# A nanobody against a PRD domain-containing protein

The target is a PRD domain-containing protein from Lachnospiraceae, possibly a single domain of it. The site is a largely helical surface where nonpolar side chains lie among charged ones.

Target sequence: MKNLFRMRDFLTHLKFFAARVFDHMEYKDTMQEIYKVMVEQNENAFSGVKKIAEYIKKQYNYKLTIDEQLYLLIHIKRILDEQTK

Starting nanobody: EVQLQASGGGFVQPGGSLRLSCAASGYIDDILLIGWFRQAPGKEREFVSAIILDDTGDTYYADSVKGRFTISRDNSKNTVYLQMNSLRAEDTATYYCAPVARSGFLSGRGRYDYWGQGTQVTVSS

Computed backbone of the complex, before any changes:
Amino acid sequence: MKNLFRMRDFLTHLKFFAARVFDHMEYKDTMQEIYKVMVEQNENAFSGVKKIAEYIKKQYNYKLTIDEQLYLLIHIKRILDEQTK
Amino acid sequence: EVQLQASGGGFVQPGGSLRLSCAASGYIDDILLIGWFRQAPGKEREFVSAIILDDTGDTYYADSVKGRFTISRDNSKNTVYLQMNSLRAEDTATYYCAPVARSGFLSGRGRYDYWGQGTQVTVSS
């Protein structure tokens, strides 16, 4: 009887944990799709993102996350747009 | 925290139009972009359109909706719109709007809570 109640509690916590893991995986897939679309329309800015990512990997052995690359893409695009005025 | 509520769905004939609204409430200063997503029964959620919440207001579209859908925002209101024209049966889905934070590591939690209930779009054949 006590083992059954502990099993129910464990399964409840596991369900909550699994739901959070699944949501995080779905978020990563969604971010990748957005990034792909943005890159297709911003090839010059993406070239800048690649150069920065390569430099940071070489100098600091750190791989930029998709979130960090998306942030860089938006800001590099803004800089490039201002230079073409 | 920021909360987004999608609305404006309904039933429409093929070739028809609908305008969806995404009303933002709470703290919006950390939001990098607002995106529209959709999910048909038995399919994975897919990207539809996004608008960048900066001075440029740049917009992006999935190939399947380019030329038919237009995303926009009202800067005097915290509302983003999706104008859907030339609707087709394959556009039938629950539509969601969700924010993308400036950085996932700075926000930490918005990704898990943003999908909401969505708004149903049904294009009858």
């Amino acid at each position: 009887m006590k083992n059954l109640f502990r099993m129910r509690d464990f399964l409840t916590h596991l369900k909550f944990f699994a739901a959070r893991v699944f949501d995080h995986m779905e978020y990563k897939d969604t971010m990748q799709e957005i990034y792909k679309v943005m890159v297709e329309q911003n090839e010059n800015a993406f070239s800048g993102v690649k150069k920065i990512a390569e430099y940071i990997k070489k100098q600091y052995n750190y791989k930029l996350t998709i979130d960090e690359q998306l942030y860089l893409l938006i800001h590099i695009k803004r800089i490039l747009d201002e230079q073409t005025k | 925290e920021v909360q987004l509520q999608a609305s404006g769905g309904g039933f429409v004939q093929p070739g028809g139009s609908l305008r969806l609204s995404c009303a933002a409430s709470g703290y919006i200063d950390d939001i990098l972009l607002i995106g529209w997503f959709r999910q048909a029964p038995g399919k994975e959620r897919e990207f539809v359109s996004a608008i960048i919440l900066d001075d440029t207001g740049d917009t992006y579209y999935a190939d399947s909706v380019k030329g038919r859908f237009t995303i926009s925002r009202d800067n005097s209101k915290n509302t983003v719109y999706l104008q859907m024209n030339s609707l087709r049966a394959e556009d039938t889905a629950t539509y969601y709007c969700a924010p993308v934070a400036r950085s996932g590591f700075l926000s930490g939690r918005g990704r898990y809570d943003y999908w909401g209930q969505g708004t149903q779009v049904t294009v009858s054949s």

Numbering is sequential along each chain and follows no antibody scheme. Every structure and binding outcome here comes from computation rather than experiment.

At the start, the binder's framework residues F37, F47 and Y60 together cover target T30, E33, I34, V37, M38 and Q41. Binder D54 and D58 form salt bridges with target R78 and K77, respectively. Each variant mutates the baseline, meaning the best binder so far.

## CDR3 and CDR2

Q: Binder G104 grazes target D67, and binder Y112 grazes target R20 and D23. What does G104→L/Y112→R do?

A: Predicted binding is essentially unchanged, and the starting design stays the baseline. The pose shifts and binder R111 gains a backbone hydrogen bond to target D23. However, L104 still only grazes its neighbour and R112 finds no lasting partner, which may explain the lack of benefit.

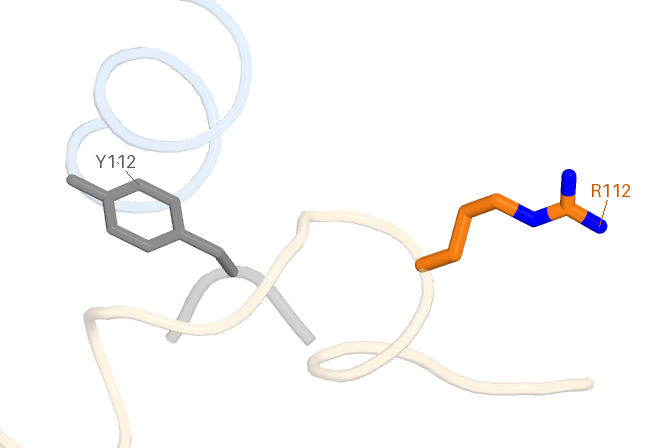
Y112→R, with the old binder overlaid on the new pose, the old side chain gray and the new one orange; target residues, blue in close-ups, are too distant to draw. Only one of the repeated predictions is pictured each time, with dashes for its possible hydrogen bonds; the description keeps to bonds found in a majority of the models.

Q: Binder I52 rests against target I74. How does I52→T fare?

A: The modelled interface holds about level, so the baseline stands. The smaller threonine hardly reaches I74, while binder L33 picks up target M38, perhaps offsetting the lost packing.

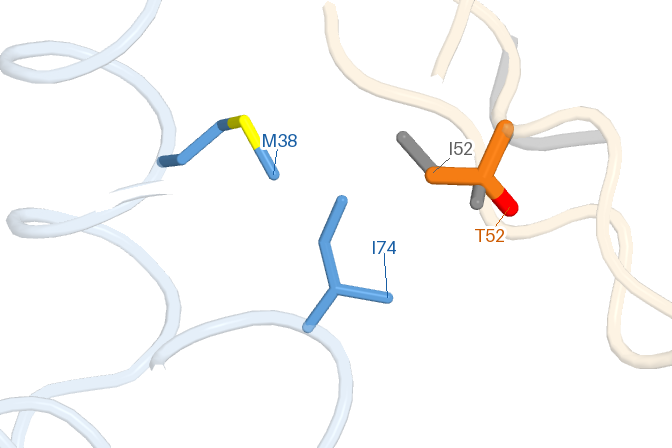
I52→T beside target M38 and I74.

Q: Binder Y112 has only glancing contact with target R20 and D23. What follows from Y112→H alone?

A: There is no clear predicted gain or loss, and tyrosine stays. Like arginine before it, histidine makes no stable contact, suggesting that this position contributes little in the present pose.

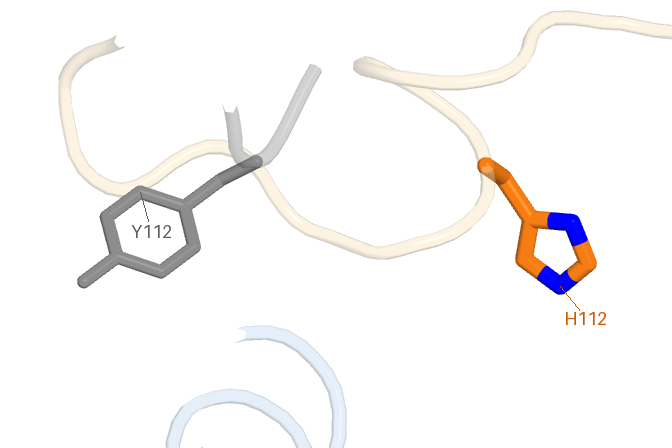
Y112→H, with the old binder overlaid on the new pose and no target residue near enough to draw.

Q: Binder R102 just brushes target Y71. What happens when R102→E reverses its charge?

A: The mutation is predicted to boost binding and enters the baseline. E102 lies against Y71 and hydrogen bonds to it, plausibly because a carboxylate is a good acceptor for the tyrosine hydroxyl. The pose also shifts: binder T56 and D58 add contacts with target K77, while binder I52 leaves target I74. The benefit may therefore extend beyond one bond.

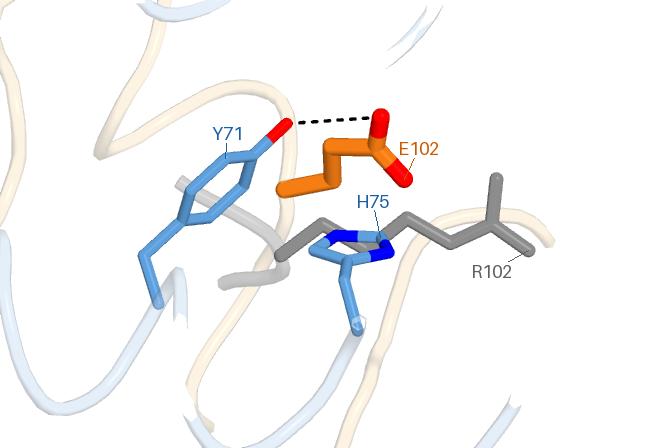
R102→E with target Y71 and H75, the old binder overlaid on the new pose.

Q: Binder I52 now skims target M38, and binder R111 leans on target H24. What is the effect of I52→L/R111→L?

A: Predicted binding is improved, and both leucines carry forward. L52 settles against target I74 and K77, and L111 against target M31 and D67. Leucine probably suits these nonpolar neighbours and the carbon portions of the charged ones, though neither mutation can be credited separately.

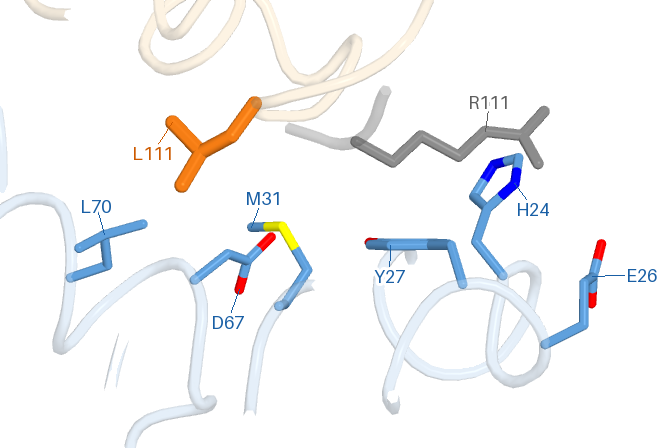
R111→L among target H24, E26, Y27, M31, D67 and L70.

## CDR1 and the other loops

Q: Binder L33 sits against target I34 and M38. What does L33→M change?

A: Expected affinity is about the same, so leucine remains. Methionine keeps M38 but gives up I34, which binder F37 now contacts, and binder F47 loses its backbone hydrogen bond to target E33. These changes may roughly cancel.

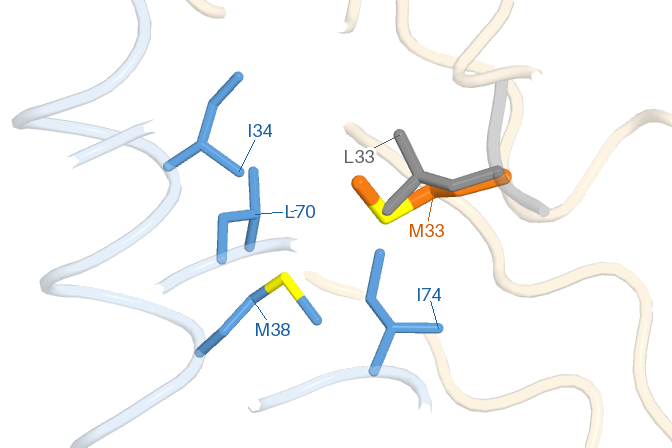
L33→M with target I34, M38, L70 and I74.

Q: Binder G104 has no consistent target partner. How does G104→S compare?

A: Predicted binding hardly moves, and the baseline keeps glycine. Serine finds no partner either. Binder L111 and Y112 gain contacts with target Y27, but these bring no evident advantage.

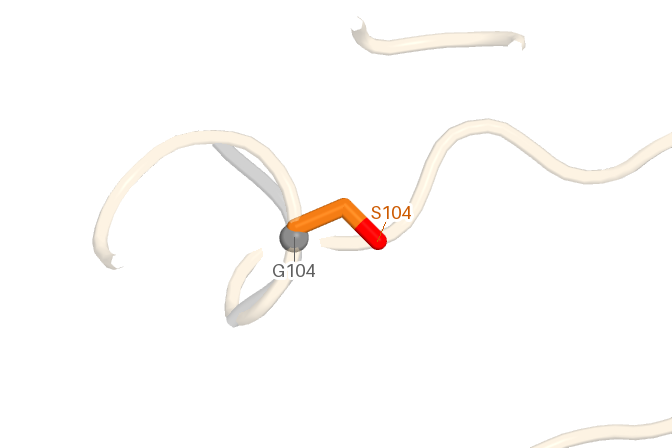
G104→S, with no target residue close enough to show.

Q: Binder L33 contacts target I34 and M38, binder D58 packs and forms a salt bridge with target K77, and binder T59 has a backbone hydrogen bond to target Q41. What comes of L33→I/D58→Y/T59→H?

A: The result is a large predicted loss, and the variant is dropped. I33 touches target M38 and I74, Y58 lies against target K77 and D81 without a salt bridge, and H59 scarcely reaches Q41. Binder L52 also loses target I74. The missing salt bridge and hydrogen bond are plausible causes, but no mutation is isolated.

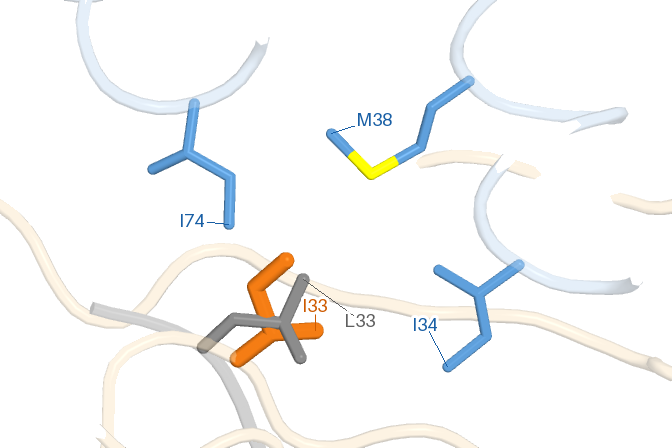
L33→I beside target I34, M38 and I74.

## Around target Y27 and K77

Q: Binder T56 hydrogen bonds to target K77 and touches target D81, binder G110 has no regular contact, and binder Y112 now rests on target M31. How does T56→S/G110→S/Y112→F perform?

A: This combination is expected to enhance affinity and becomes the baseline. S56 keeps the hydrogen bond, S110 meets target Y27, and F112 covers target M31 and I34. New backbone hydrogen bonds link binder L111 to target Y27 and D67, and binder R45 to target T30. Removing the tyrosine hydroxyl may suit the nonpolar patch, and serine may steady the loop, but their shares are unknown.

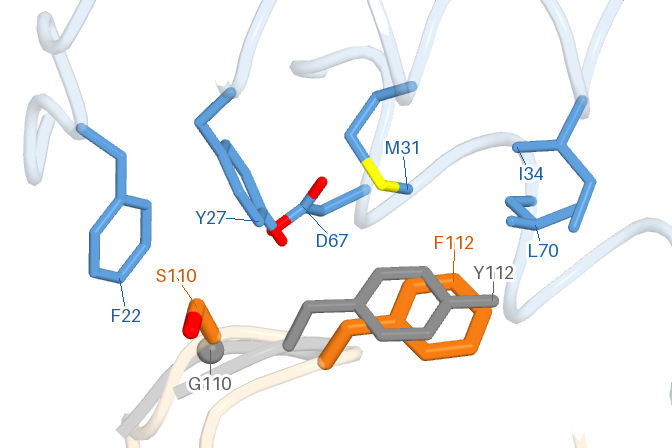
Y112→F/G110→S with target F22, Y27, M31, I34, D67 and L70.

Q: Binder L52 lies against target I74 and K77. What does L52→D do there?

A: The modelled interface deteriorates, so leucine stays. D52 forms a salt bridge with K77, and binder D54 gains one with target R78, but the leucine's packing disappears along with some CDR1 and CDR3 contacts. Threonine is tolerated here in the starting design, so the cost may come partly from stripping water off a charge beside I74.

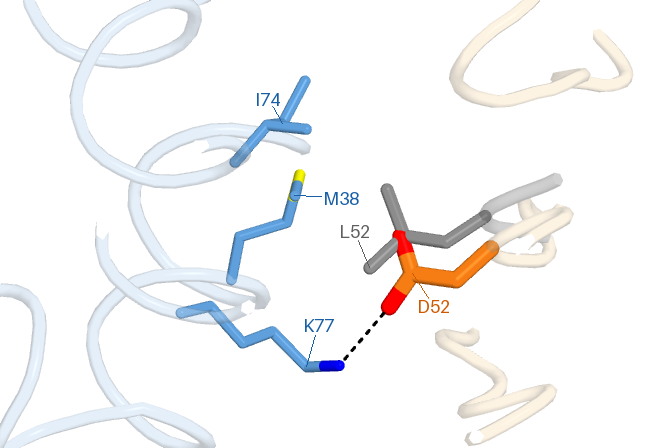
L52→D near target M38, I74 and K77.

Q: Binder G108 has a backbone hydrogen bond to target R20. Binder L111 has backbone hydrogen bonds to target Y27 and D67 and nestles against M31, D67 and L70. What results from G108→Y/L111→Y?

A: Predicted binding is reduced, and neither tyrosine is kept. Y108 leans on R20 and hydrogen bonds to its backbone, whereas Y111 holds no stable contact. The aromatic ring may be too bulky for the space leucine fills.

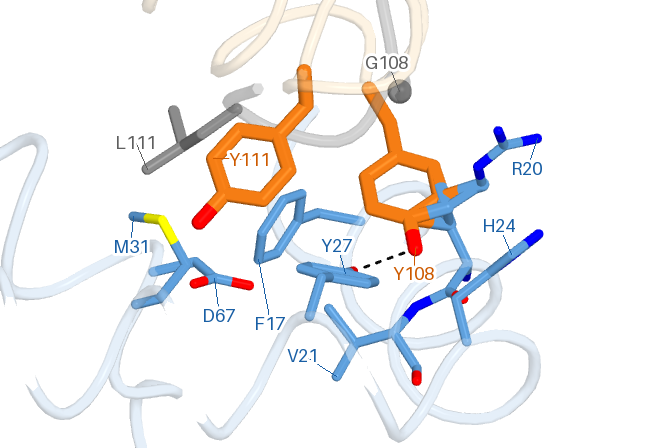
G108→Y/L111→Y with target F17, R20, V21, H24, Y27, M31 and D67.

Q: Binder D55 grazes target K85, binder D58 packs and pairs its charge with target K77, and binder S110 touches target Y27. How does D55→M/D58→I/S110→I fare?

A: It is predicted to diminish binding sharply and is set aside. M55 has no lasting partner, I58 touches K77 without a salt bridge, and I110 contacts target F22 and Y27. Both variants that replace D58 fare very poorly, which points toward that salt bridge, although each carries other mutations.

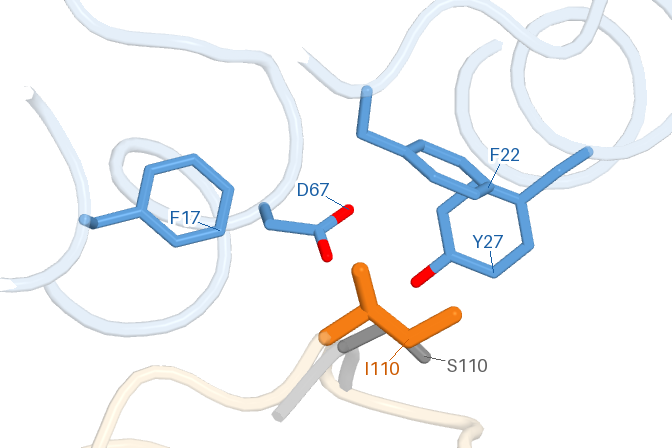
S110→I among target F17, F22, Y27 and D67.

## Along CDR3 and the tip of CDR2

Q: Binder D54 touches target R78 near the like-charged D81, and binder L106 contacts target D9 and Y71. Binder L111 engages target Y27, M31, D67 and L70. What does D54→E/L106→W/L111→S bring?

A: A large predicted loss leaves the baseline in place. E54 gains a salt bridge with R78 while staying near D81, and W106 adds target F10 and H13. Yet S111 has no consistent contact, and binder S56 loses its hydrogen bond to target K77. Losing the leucine's contacts may outweigh the additions.

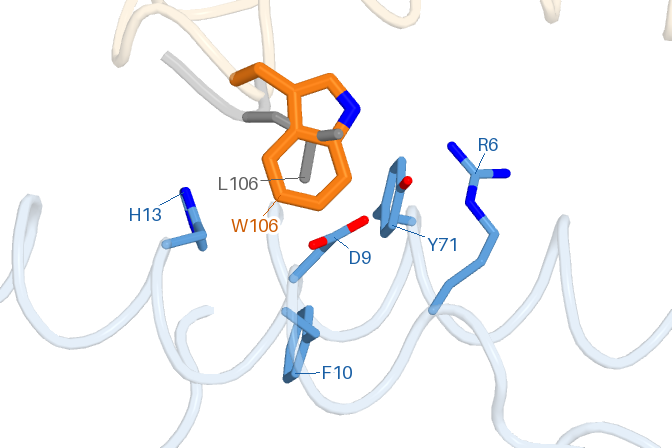
L106→W with target R6, D9, F10, H13 and Y71.

Q: Binder V100 lightly touches target I74, as binder S107 does target F17. What happens with V100→I/S107→M?

A: Predicted binding is about unchanged, and neither mutation carries forward. I100 reaches target L70, and M107 finds no steady partner. Binder L32 loses target I74 and binder F105 loses target H13, possibly balancing the new packing.

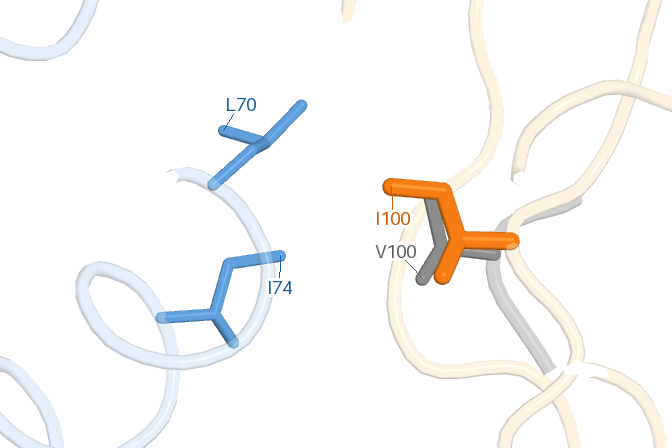
V100→I beside target L70 and I74.

Q: Binder S56 hydrogen bonds to target K77, binder R109 brushes target R20, and binder L111 contacts target Y27, M31, D67 and L70. How does S56→F/R109→E/L111→E compare?

A: The variant is expected to reduce affinity and is not kept. In a shifted pose, F56 trades the hydrogen bond for packing against target D81, E82 and K85, while neither glutamate holds a contact. A negative charge at 111 probably fits poorly beside nonpolar M31 and acidic D67, though the other mutations may contribute.

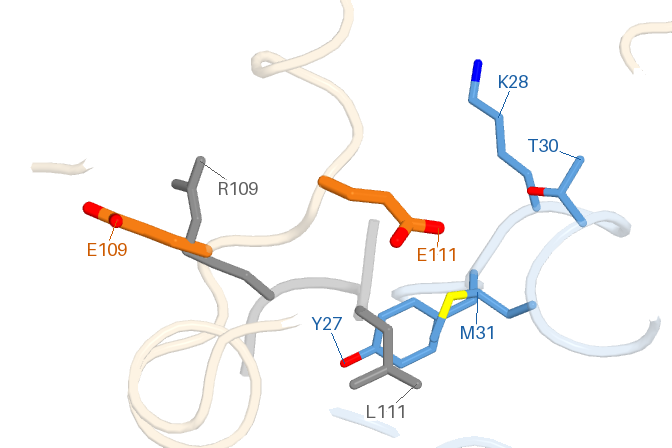
L111→E/R109→E with target Y27, K28, T30 and M31, the old binder overlaid on the new pose.

Q: Binder F105 sits among target F10, H13, D67, E68 and Y71, with a backbone hydrogen bond to H13. What is the effect of F105→K?

A: The modelled interface deteriorates, and phenylalanine stays. Lysine makes no lasting contact despite the nearby acids. Binder E102 also loses its hydrogen bonds to target Y71 and H75, and binder L106 loses target D9. The ring seems both to fill this site and to position its neighbours.

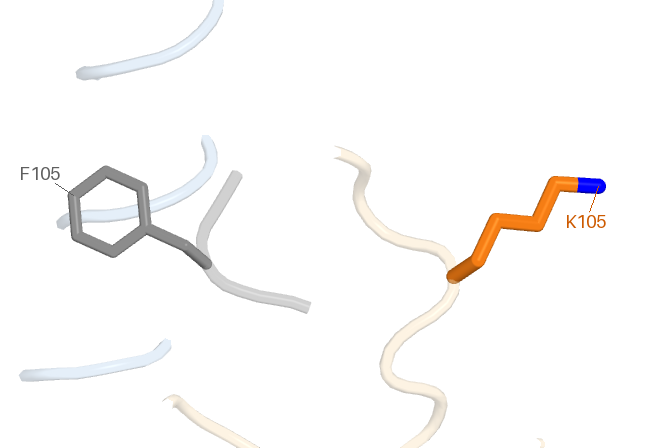
F105→K, with the old binder overlaid on the new pose and no target residue within drawing range.

## The whole interface

The best design carries I52→L/T56→S/R102→E/G110→S/R111→L/Y112→F. It shows a large predicted gain over the start, and its interface is modelled with confidence.

Best design: EVQLQASGGGFVQPGGSLRLSCAASGYIDDILLIGWFRQAPGKEREFVSAILLDDSGDTYYADSVKGRFTISRDNSKNTVYLQMNSLRAEDTATYYCAPVAESGFLSGRSLFDYWGQGTQVTVSS

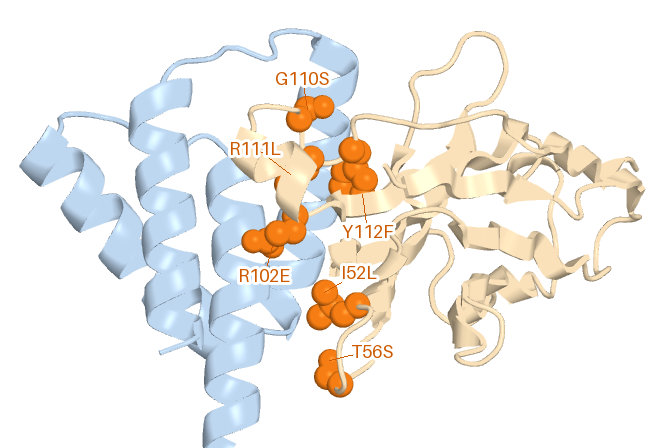
The whole final complex, with the target pale blue, the binder pale orange and side chains that differ from the start as orange spheres.

The predictions favor a CDR3 that combines nonpolar packing with well-placed hydrogen bonds. Single mutations support glutamate at binder 102, bonding to target Y71 and H75, and an aromatic ring at binder 105, beside target F10, H13 and Y71. Combined mutations support leucine at 111 and phenylalanine at 112 around target M31, with serine at 110 against target Y27.

In CDR2, they favor surrounding target K77 with leucine at 52, a small hydrogen-bonding side chain at 56 and aspartate at 58. Binder L32 and L33 in CDR1 and framework residues F37, F47 and Y60 supply further packing, though of these only L33 is varied.

They argue against a negative charge at 52, lysine at 105 and, less directly, removing the acid at 58 or putting tyrosine, serine or glutamate at 111. A new salt bridge or a larger side chain is a poor bet for predicted binding when these central contacts are lost along the way.